The starting design is a 94-residue minibinder that sets its first two strands and several loops against the peptidase C16 domain of replicase polyprotein 1ab from bat coronavirus HKU5. All structures and binding effects are computed rather than measured, with a model scoring each interface.

Target sequence: VYGTADTAFLHRYYSLLALVKKWKYTVHDGVKSLKLNSNNCYVNVTMLMLDMLKEIKFIVPALQAAYLKHKGGDSTEFIALIMAYGDCTYGEPDDASRLLHTILSKAELTTQAKMVWRQWCNVCGVQDTTTTGLKACIYVGMNSLDELHATHEECCQCGDVRKRQLVEHNAPWLLLSGLNEAKVMTPTSQSAGPDYTAFNVFQGVETSVGHYLHVRVKDNLLYKYDSGSLSKTSDMKCKMTDVYYPKQRYSADCNVVVYSLDGNTWADVDPDLSA

Starting binder sequence: GFVLEILKVRAPRSGRRFYIAIFEDFDGRLGASVSGFSRPTEDDADRLFDVVREAARRVARRDRRFRGARILLPSREQFREDLRRRRFRFFFRR

Here is the predicted structure of the unmutated complex.
């Protein structure tokens, strides 16, 4: 029911369950956001981001059952379980991106998704690598769609230059993450997906000293969920590294972005890769 | 890449918290990513190297795609140098 859980896991889960049931939340336009309590902002933004990920289910039965209750309005078990699987300590700050990826490692996609990466060098020729399912919806180590779709070059084992490009991508959404760059996920120029873009923001001086908030962009409006507070802005500046609030400039570190996708996203294929 | 395992690591002397992700790249290579938001010392790097090595071996034993494969890690010295140069992503060879 809990997968490969042991007695220590169950102790953590039941302890967390007793504690987090005291947490309060607000609802803004159907979106549930936790009020700040016991350094829970990293949990809140993880939960809000998971809500943006359409077409997922969890392969661990207890987590899936709690997820369904969460979607039905009772988040207590889901919060306790994700914290337990994340090896989170009640009352301590933690890394939201780490937690999100830990929980996603227990998920699978309920619809089809596909990435095809092509690589080429003059000596070794062309090779395609196909990835399907949830793995086709997540990329660690890219800061923008432009970077993801660019031609990448590296040294080949044969001593020549190898080019690599994402030549096919079909998915309901794409999550980009820079786990090792806590301060900035900097887009140069980025169009939102057809329905929305969402990202988690860390505000602070250091990674364990600061505050997380969650941002969604839809219909040229920016929705900022700051624990139990929602603020909206119609400011037309919608950059992933800037959270712009009317009459204020707001600088923040972004390290996880989700784009809603409307089918295939293709780049102009490098002529060397057009086989 | 796709994250297979994430670990929290406490530095042996400072108590600073570091995170290690073991991930699979799109070409099937295993890799590791280290984050902790500050530059690790050499003692931190040695601890992180040991944890990365053990985690990679554990992932390889657990995942049928890597069963029987020999995972070649960077040398301890190369790992220290990569962290000194703020290179926090590593790929393992089979």
């Amino acid at each position: 029911v809990y997968g490969t859980a042991d007695t220590a896991f169950l102790h953590r889960y039941y302890s967390l369950l007793a504690l987090v049931k005291k947490w309060k939340y607000t609802v803004h336009d159907g979106v549930k956001s936790l009020k700040l309590n016991s350094n829970n902002c990293y949990v809140n933004v993880t939960m809000l981001m998971l809500d943006m990920l359409k077409e997922i289910k969890f392969i661990v039965p207890a987590l899936q059952a709690a997820y369904l209750k969460h979607k039905g309005g009772d988040s207590t078990e889901f919060i306790a379980l994700i914290m337990a699987y994340g090896d989170c300590t009640y009352g301590e700050p933690d890394d939201a991106s780490r937690l999100l990826h830990t929980i996603l490692s227990k998920a699978e996609l309920t619809t089809q998704a596909k990435m095809v990466w092509r690589q080429w060098c003059n000596v070794c020729g062309v090779q395609d690598t196909t990835t399907t399912g949830l793995k086709a919806c997540i990329y660690v180590g890219m800061n923008s769609l432009d970077e993801l779709h660019a031609t990448h070059e590296e040294c080949c084992q044969c001593g020549d230059v190898r080019k690599r490009q994402l030549v096919e991508h079909n998915a309901p959404w794409l999550l980009l993450s820079g786990l090792n760059e806590a301060k900035v996920m900097t887009p140069t120029s980025q169009s939102a997906g057809p329905d929305y873009t969402a990202f988690n923001v860390f505000q602070g001086v250091e990674t364990s000293v600061g505050h997380y908030l969650h941002v969604r962009v839809k219909d040229n409006l920016l929705y900022k969920y700051d624990s139990g507070s929602l603020s909206k802005t119609s400011d037309m500046k919608c950059k992933m590294t800037d959270v712009y609030y009317p009459k204020q400039r707001y600088s923040a570190d972004c390290n996880v972005v989700v784009y809603s996708l409307d089918g295939n996203t293709w780049a102009d294929v490098d002529p060397d890769l057009s086989a | 890449g796709f994250v297979l395992e994430i670990l929290k690591v406490r530095a042996p002397r400072s108590g600073r918290r570091f995170y290690i992700a073991i991930f699979e790249d799109f070409d099937g290579r295993l890799g590791a990513s280290v984050s902790g938001f500050s530059r690790p010392t050499e003692d931190d790097a040695d601890r992180l190297f040991d944890v990365v090595r053990e985690a990679a071996r554990r992932v390889a034993r657990r995942d049928r795609r890597f069963r029987g494969a020999r995972i070649l890690l960077p040398s301890r010295e190369q790992f220290r140098e990569d962290l000194r140069r703020r290179r926090f992503r590593f790929f393992f060879r089979r």

The binder's Gly1 makes a backbone hydrogen bond with target Val140, while binder Phe2 and Phe26 cover largely nonpolar surface around target Ile138 and Tyr139. Binder Val3 and Ile6 rest on the target helix bearing Arg98 and His101, and binder Lys8, Arg17 and Tyr19 meet an acidic target loop running from Asp87 to Asp95. Each mutant is compared with its parent, the best design up to that point.

The first mutant changes Lys8 to Arg and Phe26 to Leu. Lys8 forms a salt bridge with target Asp94, and Phe26 lies against target Met115, Trp117, Thr131 and Tyr139. The mutant is predicted to bind more weakly. It cannot be placed reliably, so a poorer fit of arginine and thinner nonpolar coverage by leucine remain conjectures.

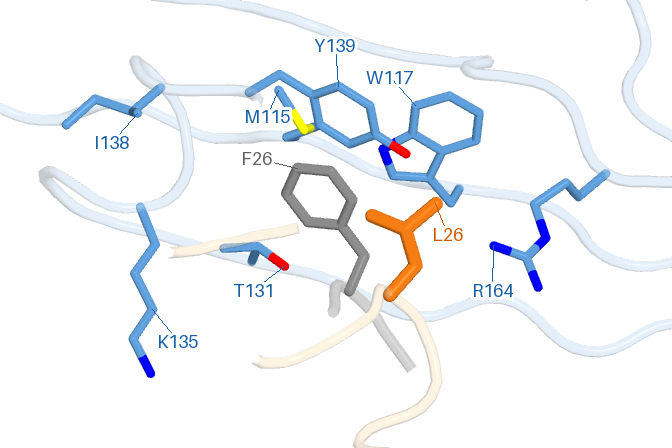
Phe26 to Leu near target Met115, Trp117 and Tyr139, with the old side chain gray, the new one orange and target residues blue. Here and below, any dashes link polar atoms that lie close in one sampled model; the text follows the consensus of the predictions, so the two can differ.

Phe2 to Tyr is next combined with Phe37 to Pro. Phe2 contacts target Leu134, Lys135 and Ile138, whereas Phe37 only grazes target Asp95. By the score, mutant and parent are about equal, and the parent stays. The pose is too uncertain to show how the added hydroxyl is accommodated.

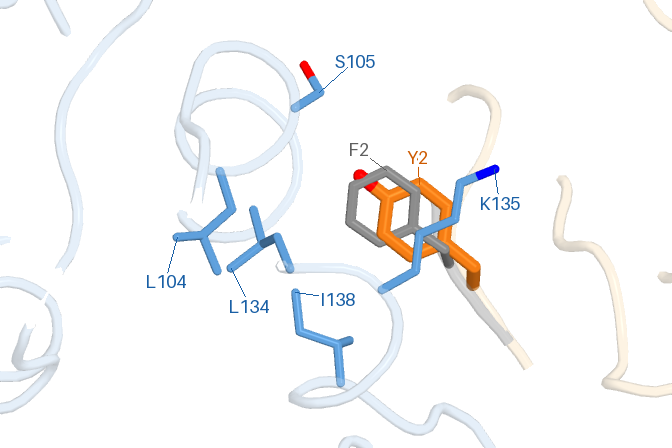
Phe2 to Tyr beside target Leu134, Lys135 and Ile138.

Phe2 to Asp and Phe26 to Arg put charges in place of the rings that meet target Ile138 and Trp117, respectively. The pair underperforms in silico. No dependable pose emerges, but charged groups plausibly suit this nonpolar surface poorly, at one site or both.

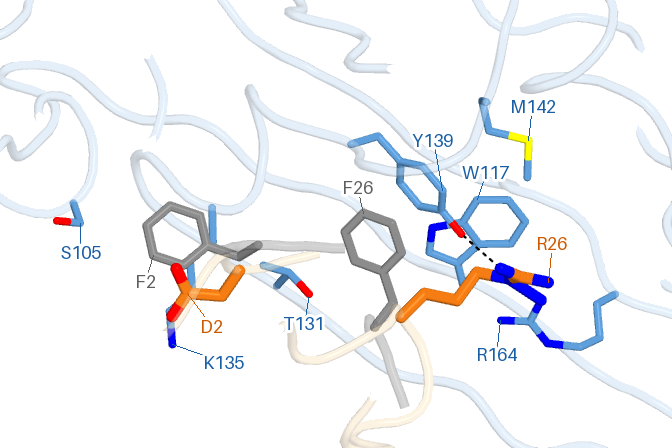
Phe26 to Arg and Phe2 to Asp among target Trp117, Lys135 and Tyr139.

Another mutant pairs Phe2 to Arg with Ile6 to Phe, replacing the ring on target Ile138 and the branched chain on target Arg98 and His101. Predicted binding is essentially unchanged, and neither change is kept. Phe6 has the same partners as isoleucine, while Arg2 retains only target Lys135. New nonpolar contacts with target Val140 and Met142 may offset the loss of several polar bonds.

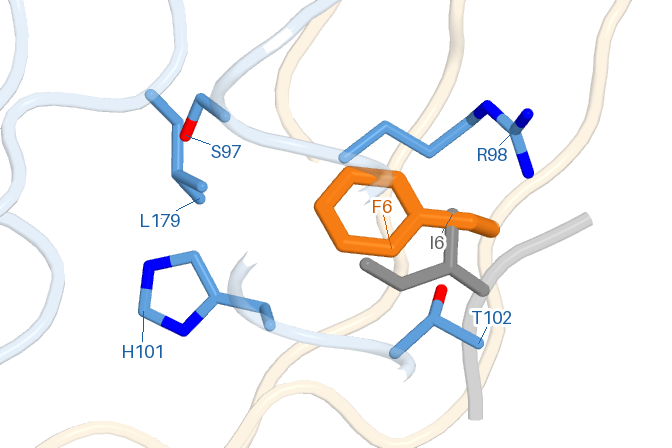
Ile6 to Phe beside target Arg98 and His101.

Phe2 to Tyr returns with Tyr19 to His. Phe2 sits by target Lys135, and Tyr19 hydrogen-bonds to target Asp94 while leaning on Asp95 and Arg98. The model finds this mutant about as likely to bind as the parent, which is retained. Without a trustworthy pose, it is unclear whether histidine takes over the tyrosine's role.

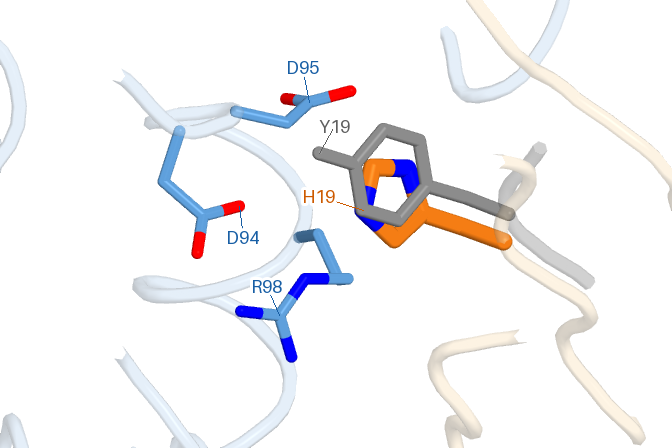
Tyr19 to His near target Asp94, Asp95 and Arg98.

Phe37 to Pro and Phe88 to Arg alter two loop residues, the first brushing target Asp95 and the second resting on target Asn180. In silico the mutant performs on a par with the parent and is not carried forward. Pro37 has no stable partner and Arg88 still reaches target Asn180, suggesting that neither ring is essential in this parent.

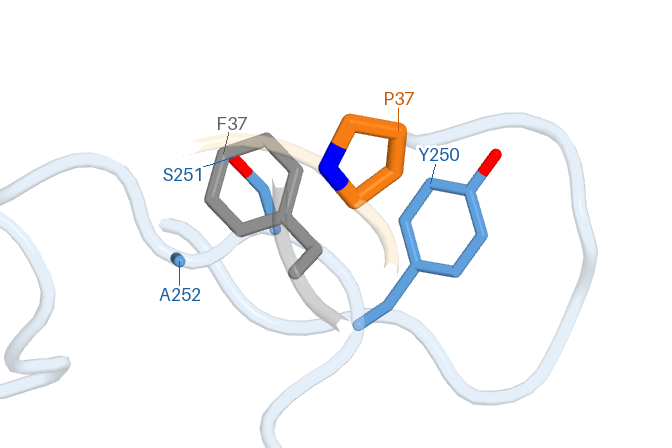
Phe37 to Pro near target Tyr250, Ser251 and Ala252, with the old binder overlaid on the new pose.

The next changes are Ile6 to Tyr and Phe92 to Pro. Ile6 lies on target Arg98 and His101, and Phe92 has no persistent contact. This mutant is predicted to bind far more tightly and becomes the parent. Tyr6 extends to target Ser97, and binder Phe23 and Phe37 gain target Val140 and Phe202, respectively, although binder Tyr19 loses its hydrogen bond. A ring with a polar tip may suit this partly polar helix face. Pro92 has no steady partner but could restrain its loop, so the credit cannot be assigned.

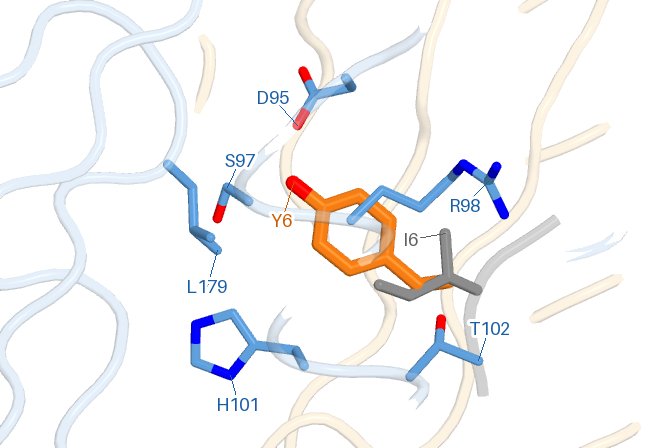
Ile6 to Tyr against target Ser97, Arg98 and His101.

On this background, Tyr19 to His is joined by Arg94 to Val. Tyr19 lies across target Asp94, Asp95 and Arg98, while binder Arg94 skims target Cys155 to Gln157. The result is inferior by the score. The binder shifts, His19 leaves the acidic loop, and Tyr6 loses target His101. The smaller ring may hold this pose less well, though its earlier tolerance implies a role for the background or the accompanying change.

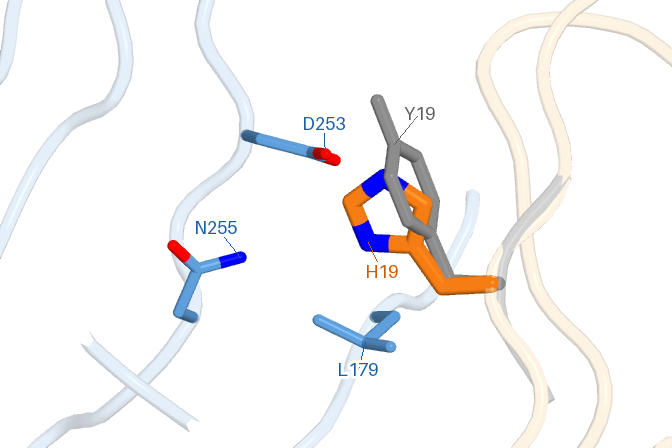
Tyr19 to His near target Leu179, Asp253 and Asn255, with the old binder overlaid on the new pose.

Phe2 to Tyr and Phe23 to Tyr add hydroxyls to two rings, one on target Lys135 and Ile138 and the other on target Val140. The mutant outperforms its parent in silico and replaces it. In the adjusted pose, Tyr2 keeps its partners and Tyr23 moves to target Leu179. Binder Gly1 gains a hydrogen bond to target Tyr139, and binder Asp27 a salt bridge to target Arg162. Since Tyr2 appeared in two neutral pairs, Tyr23 may matter more, but it is not tested alone.

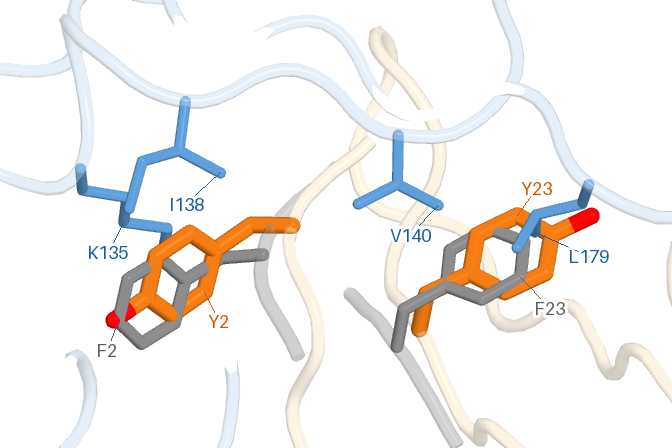
Phe2 to Tyr and Phe23 to Tyr with target Lys135, Ile138, Val140 and Leu179.

Gly1 to Trp and Arg65 to Trp follow. Gly1 bonds through its backbone to target Tyr139 and Val140, and Arg65 sits near the like charge of target Lys135. By the model, binding becomes far less likely. Trp1 keeps the Val140 bond and reaches target Leu179, Trp65 finds no lasting contact, and the displaced binder loses both the Tyr139 bond and a salt bridge to target Glu206. Bulk at the binder's terminus may force this movement.

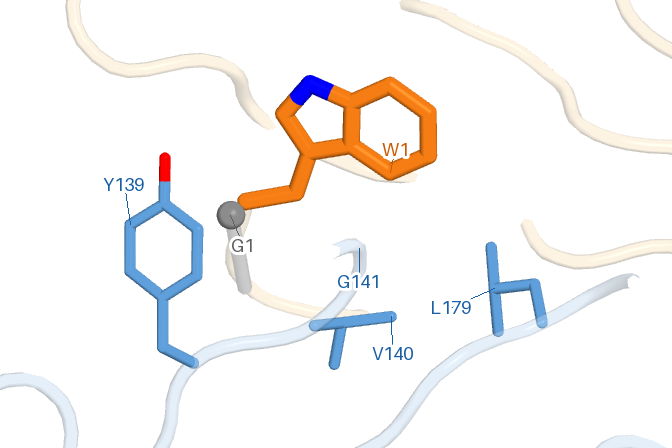
Gly1 to Trp beside target Tyr139, Val140 and Leu179.

Val3 to Tyr and Lys8 to Asp both fall in the first strand. Val3 touches target His101 and Val140, while Lys8 engages target Asp94 and the Asp87 backbone. Predicted binding is much weaker, and the model settles on no clear pose. Aspartate would probably be repelled by the acidic loop, and tyrosine may crowd the space that valine fills.

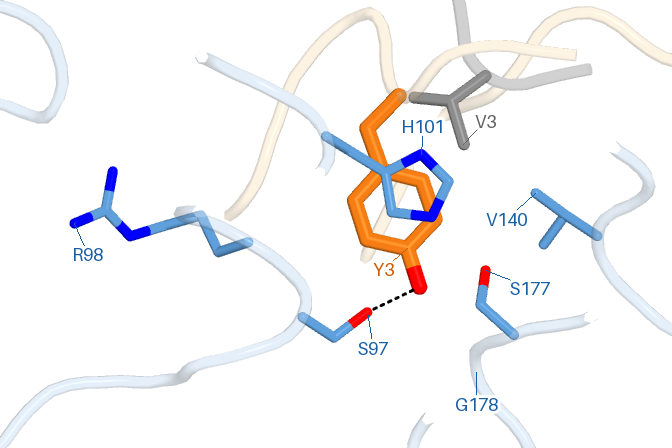
Val3 to Tyr near target His101 and Val140.

Asp27 to Ala comes with Gly31 to Arg. Asp27 pairs with target Arg162 but also lies near the negative target Glu154, and Gly31 has no regular partner. Superior by the score, this mutant becomes the parent. Ala27 only brushes the target and Arg31 makes no steady contact, yet the binder resettles with Val3, Tyr6 and Ala21 on target Leu179. Relief of repulsion and better burial of that leucine may outweigh the lost salt bridge.

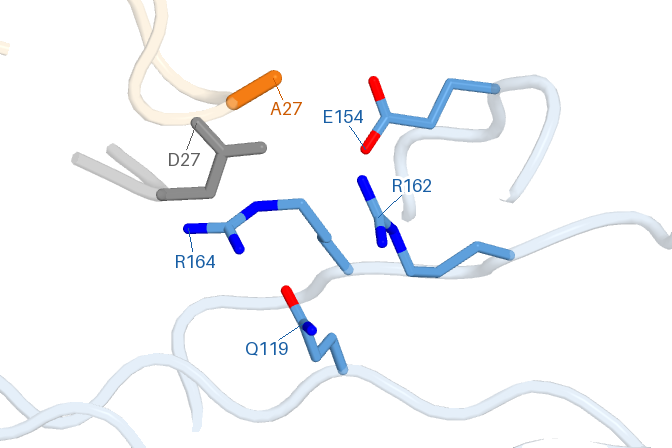
Asp27 to Ala near target Glu154, Arg162 and Arg164.

Tyr19 to Arg is then paired with Arg93 to Thr. Here Tyr19 again hydrogen-bonds to target Asp94 and lies on Asp95 and Arg98, while binder Arg93 is unengaged. The mutant underperforms in silico. Arg19 forms a salt bridge with target Glu92 and Thr93 a backbone bond with target Gly210, but binder Val3 and Tyr6 slip off target Leu179. The new polar bonds apparently do not repay the disturbed packing.

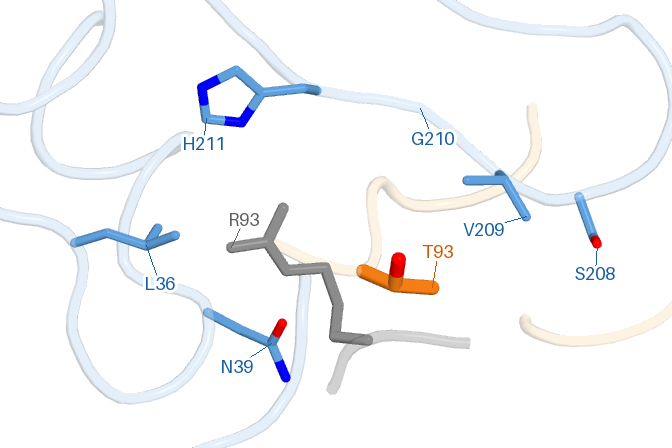
Arg93 to Thr beside target Ser208, Val209 and Gly210.

Tyr6 to Asp accompanies Arg89 to Ile. Tyr6 spans target Ser97, Arg98, His101 and Leu179, while Arg89 pairs with target Asp95, rests on Phe202 and hydrogen-bonds to Tyr212. The mutant is far inferior by the score. Asp6 bonds to target Arg98 and Thr102, but Ile89 disengages and binder Phe91 loses target Phe202. Probably aspartate cannot cover the ring's surface, nor isoleucine supply arginine's polar bonds, though the two effects are not separated.

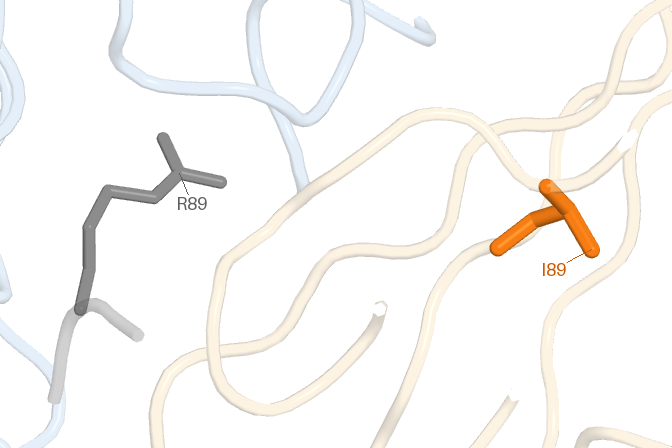
Arg89 to Ile, with the old binder overlaid on the new pose and no target residue near enough to draw.

Arg86 to Gly and Phe91 to Arg replace an unengaged residue and a ring lying on target Phe202, Val209 and Gly210. The mutant is predicted to bind about as tightly as the parent, which stays. Arg91 keeps target Phe202 and adds a salt bridge to target Asp253, perhaps balancing the packing lost as the pose shifts.

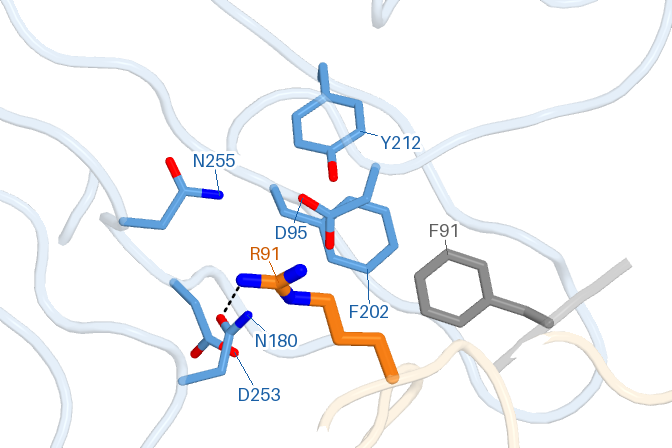
Phe91 to Arg near target Phe202 and Asp253, with the old binder overlaid on the new pose.

The best design overall carries Phe2 to Tyr, Ile6 to Tyr, Phe23 to Tyr, Asp27 to Ala, Gly31 to Arg and Phe92 to Pro. Its interface is modelled with confidence, and it is predicted to bind far more tightly than the starting design.

Final binder sequence: GYVLEYLKVRAPRSGRRFYIAIYEDFAGRLRASVSGFSRPTEDDADRLFDVVREAARRVARRDRRFRGARILLPSREQFREDLRRRRFRFFPRR

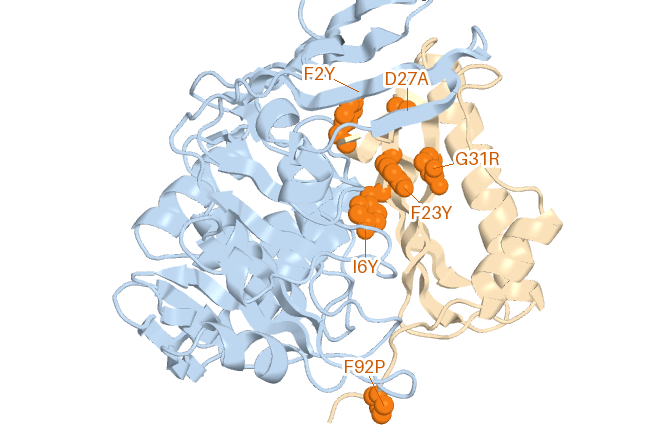
The final complex, with the target pale blue, the binder pale orange and side chains that differ from the start as orange spheres.

Against this target, the predictions favor a core of uncharged side chains: binder Tyr6 across the target helix from Ser97 to His101, with small Val3 and Ala21 and aromatic Tyr23 joining it around target Leu179. On one flank they favor glycine at position 1, bonded to the backbone of target Val140, and rings at positions 2 and 26, although position 2 can tolerate arginine. On the other, the target's acidic loop is met by binder Lys8, Arg10, Arg17 and Arg89 together with Tyr19, while binder Phe37 and Phe91 cover target Phe202. Ala27, Arg31 and Pro92 belong to favored pairs, but their individual contributions are unresolved.

Because every change comes with a partner, the cautions are also inferences. The predictions argue against acidic residues at binder positions 2, 6 and 8, bulky rings at 1 and 3, and giving up Tyr19, Phe26 or Arg89. They favor preserving the packing around target His101 and Leu179 over gaining a salt bridge at its expense.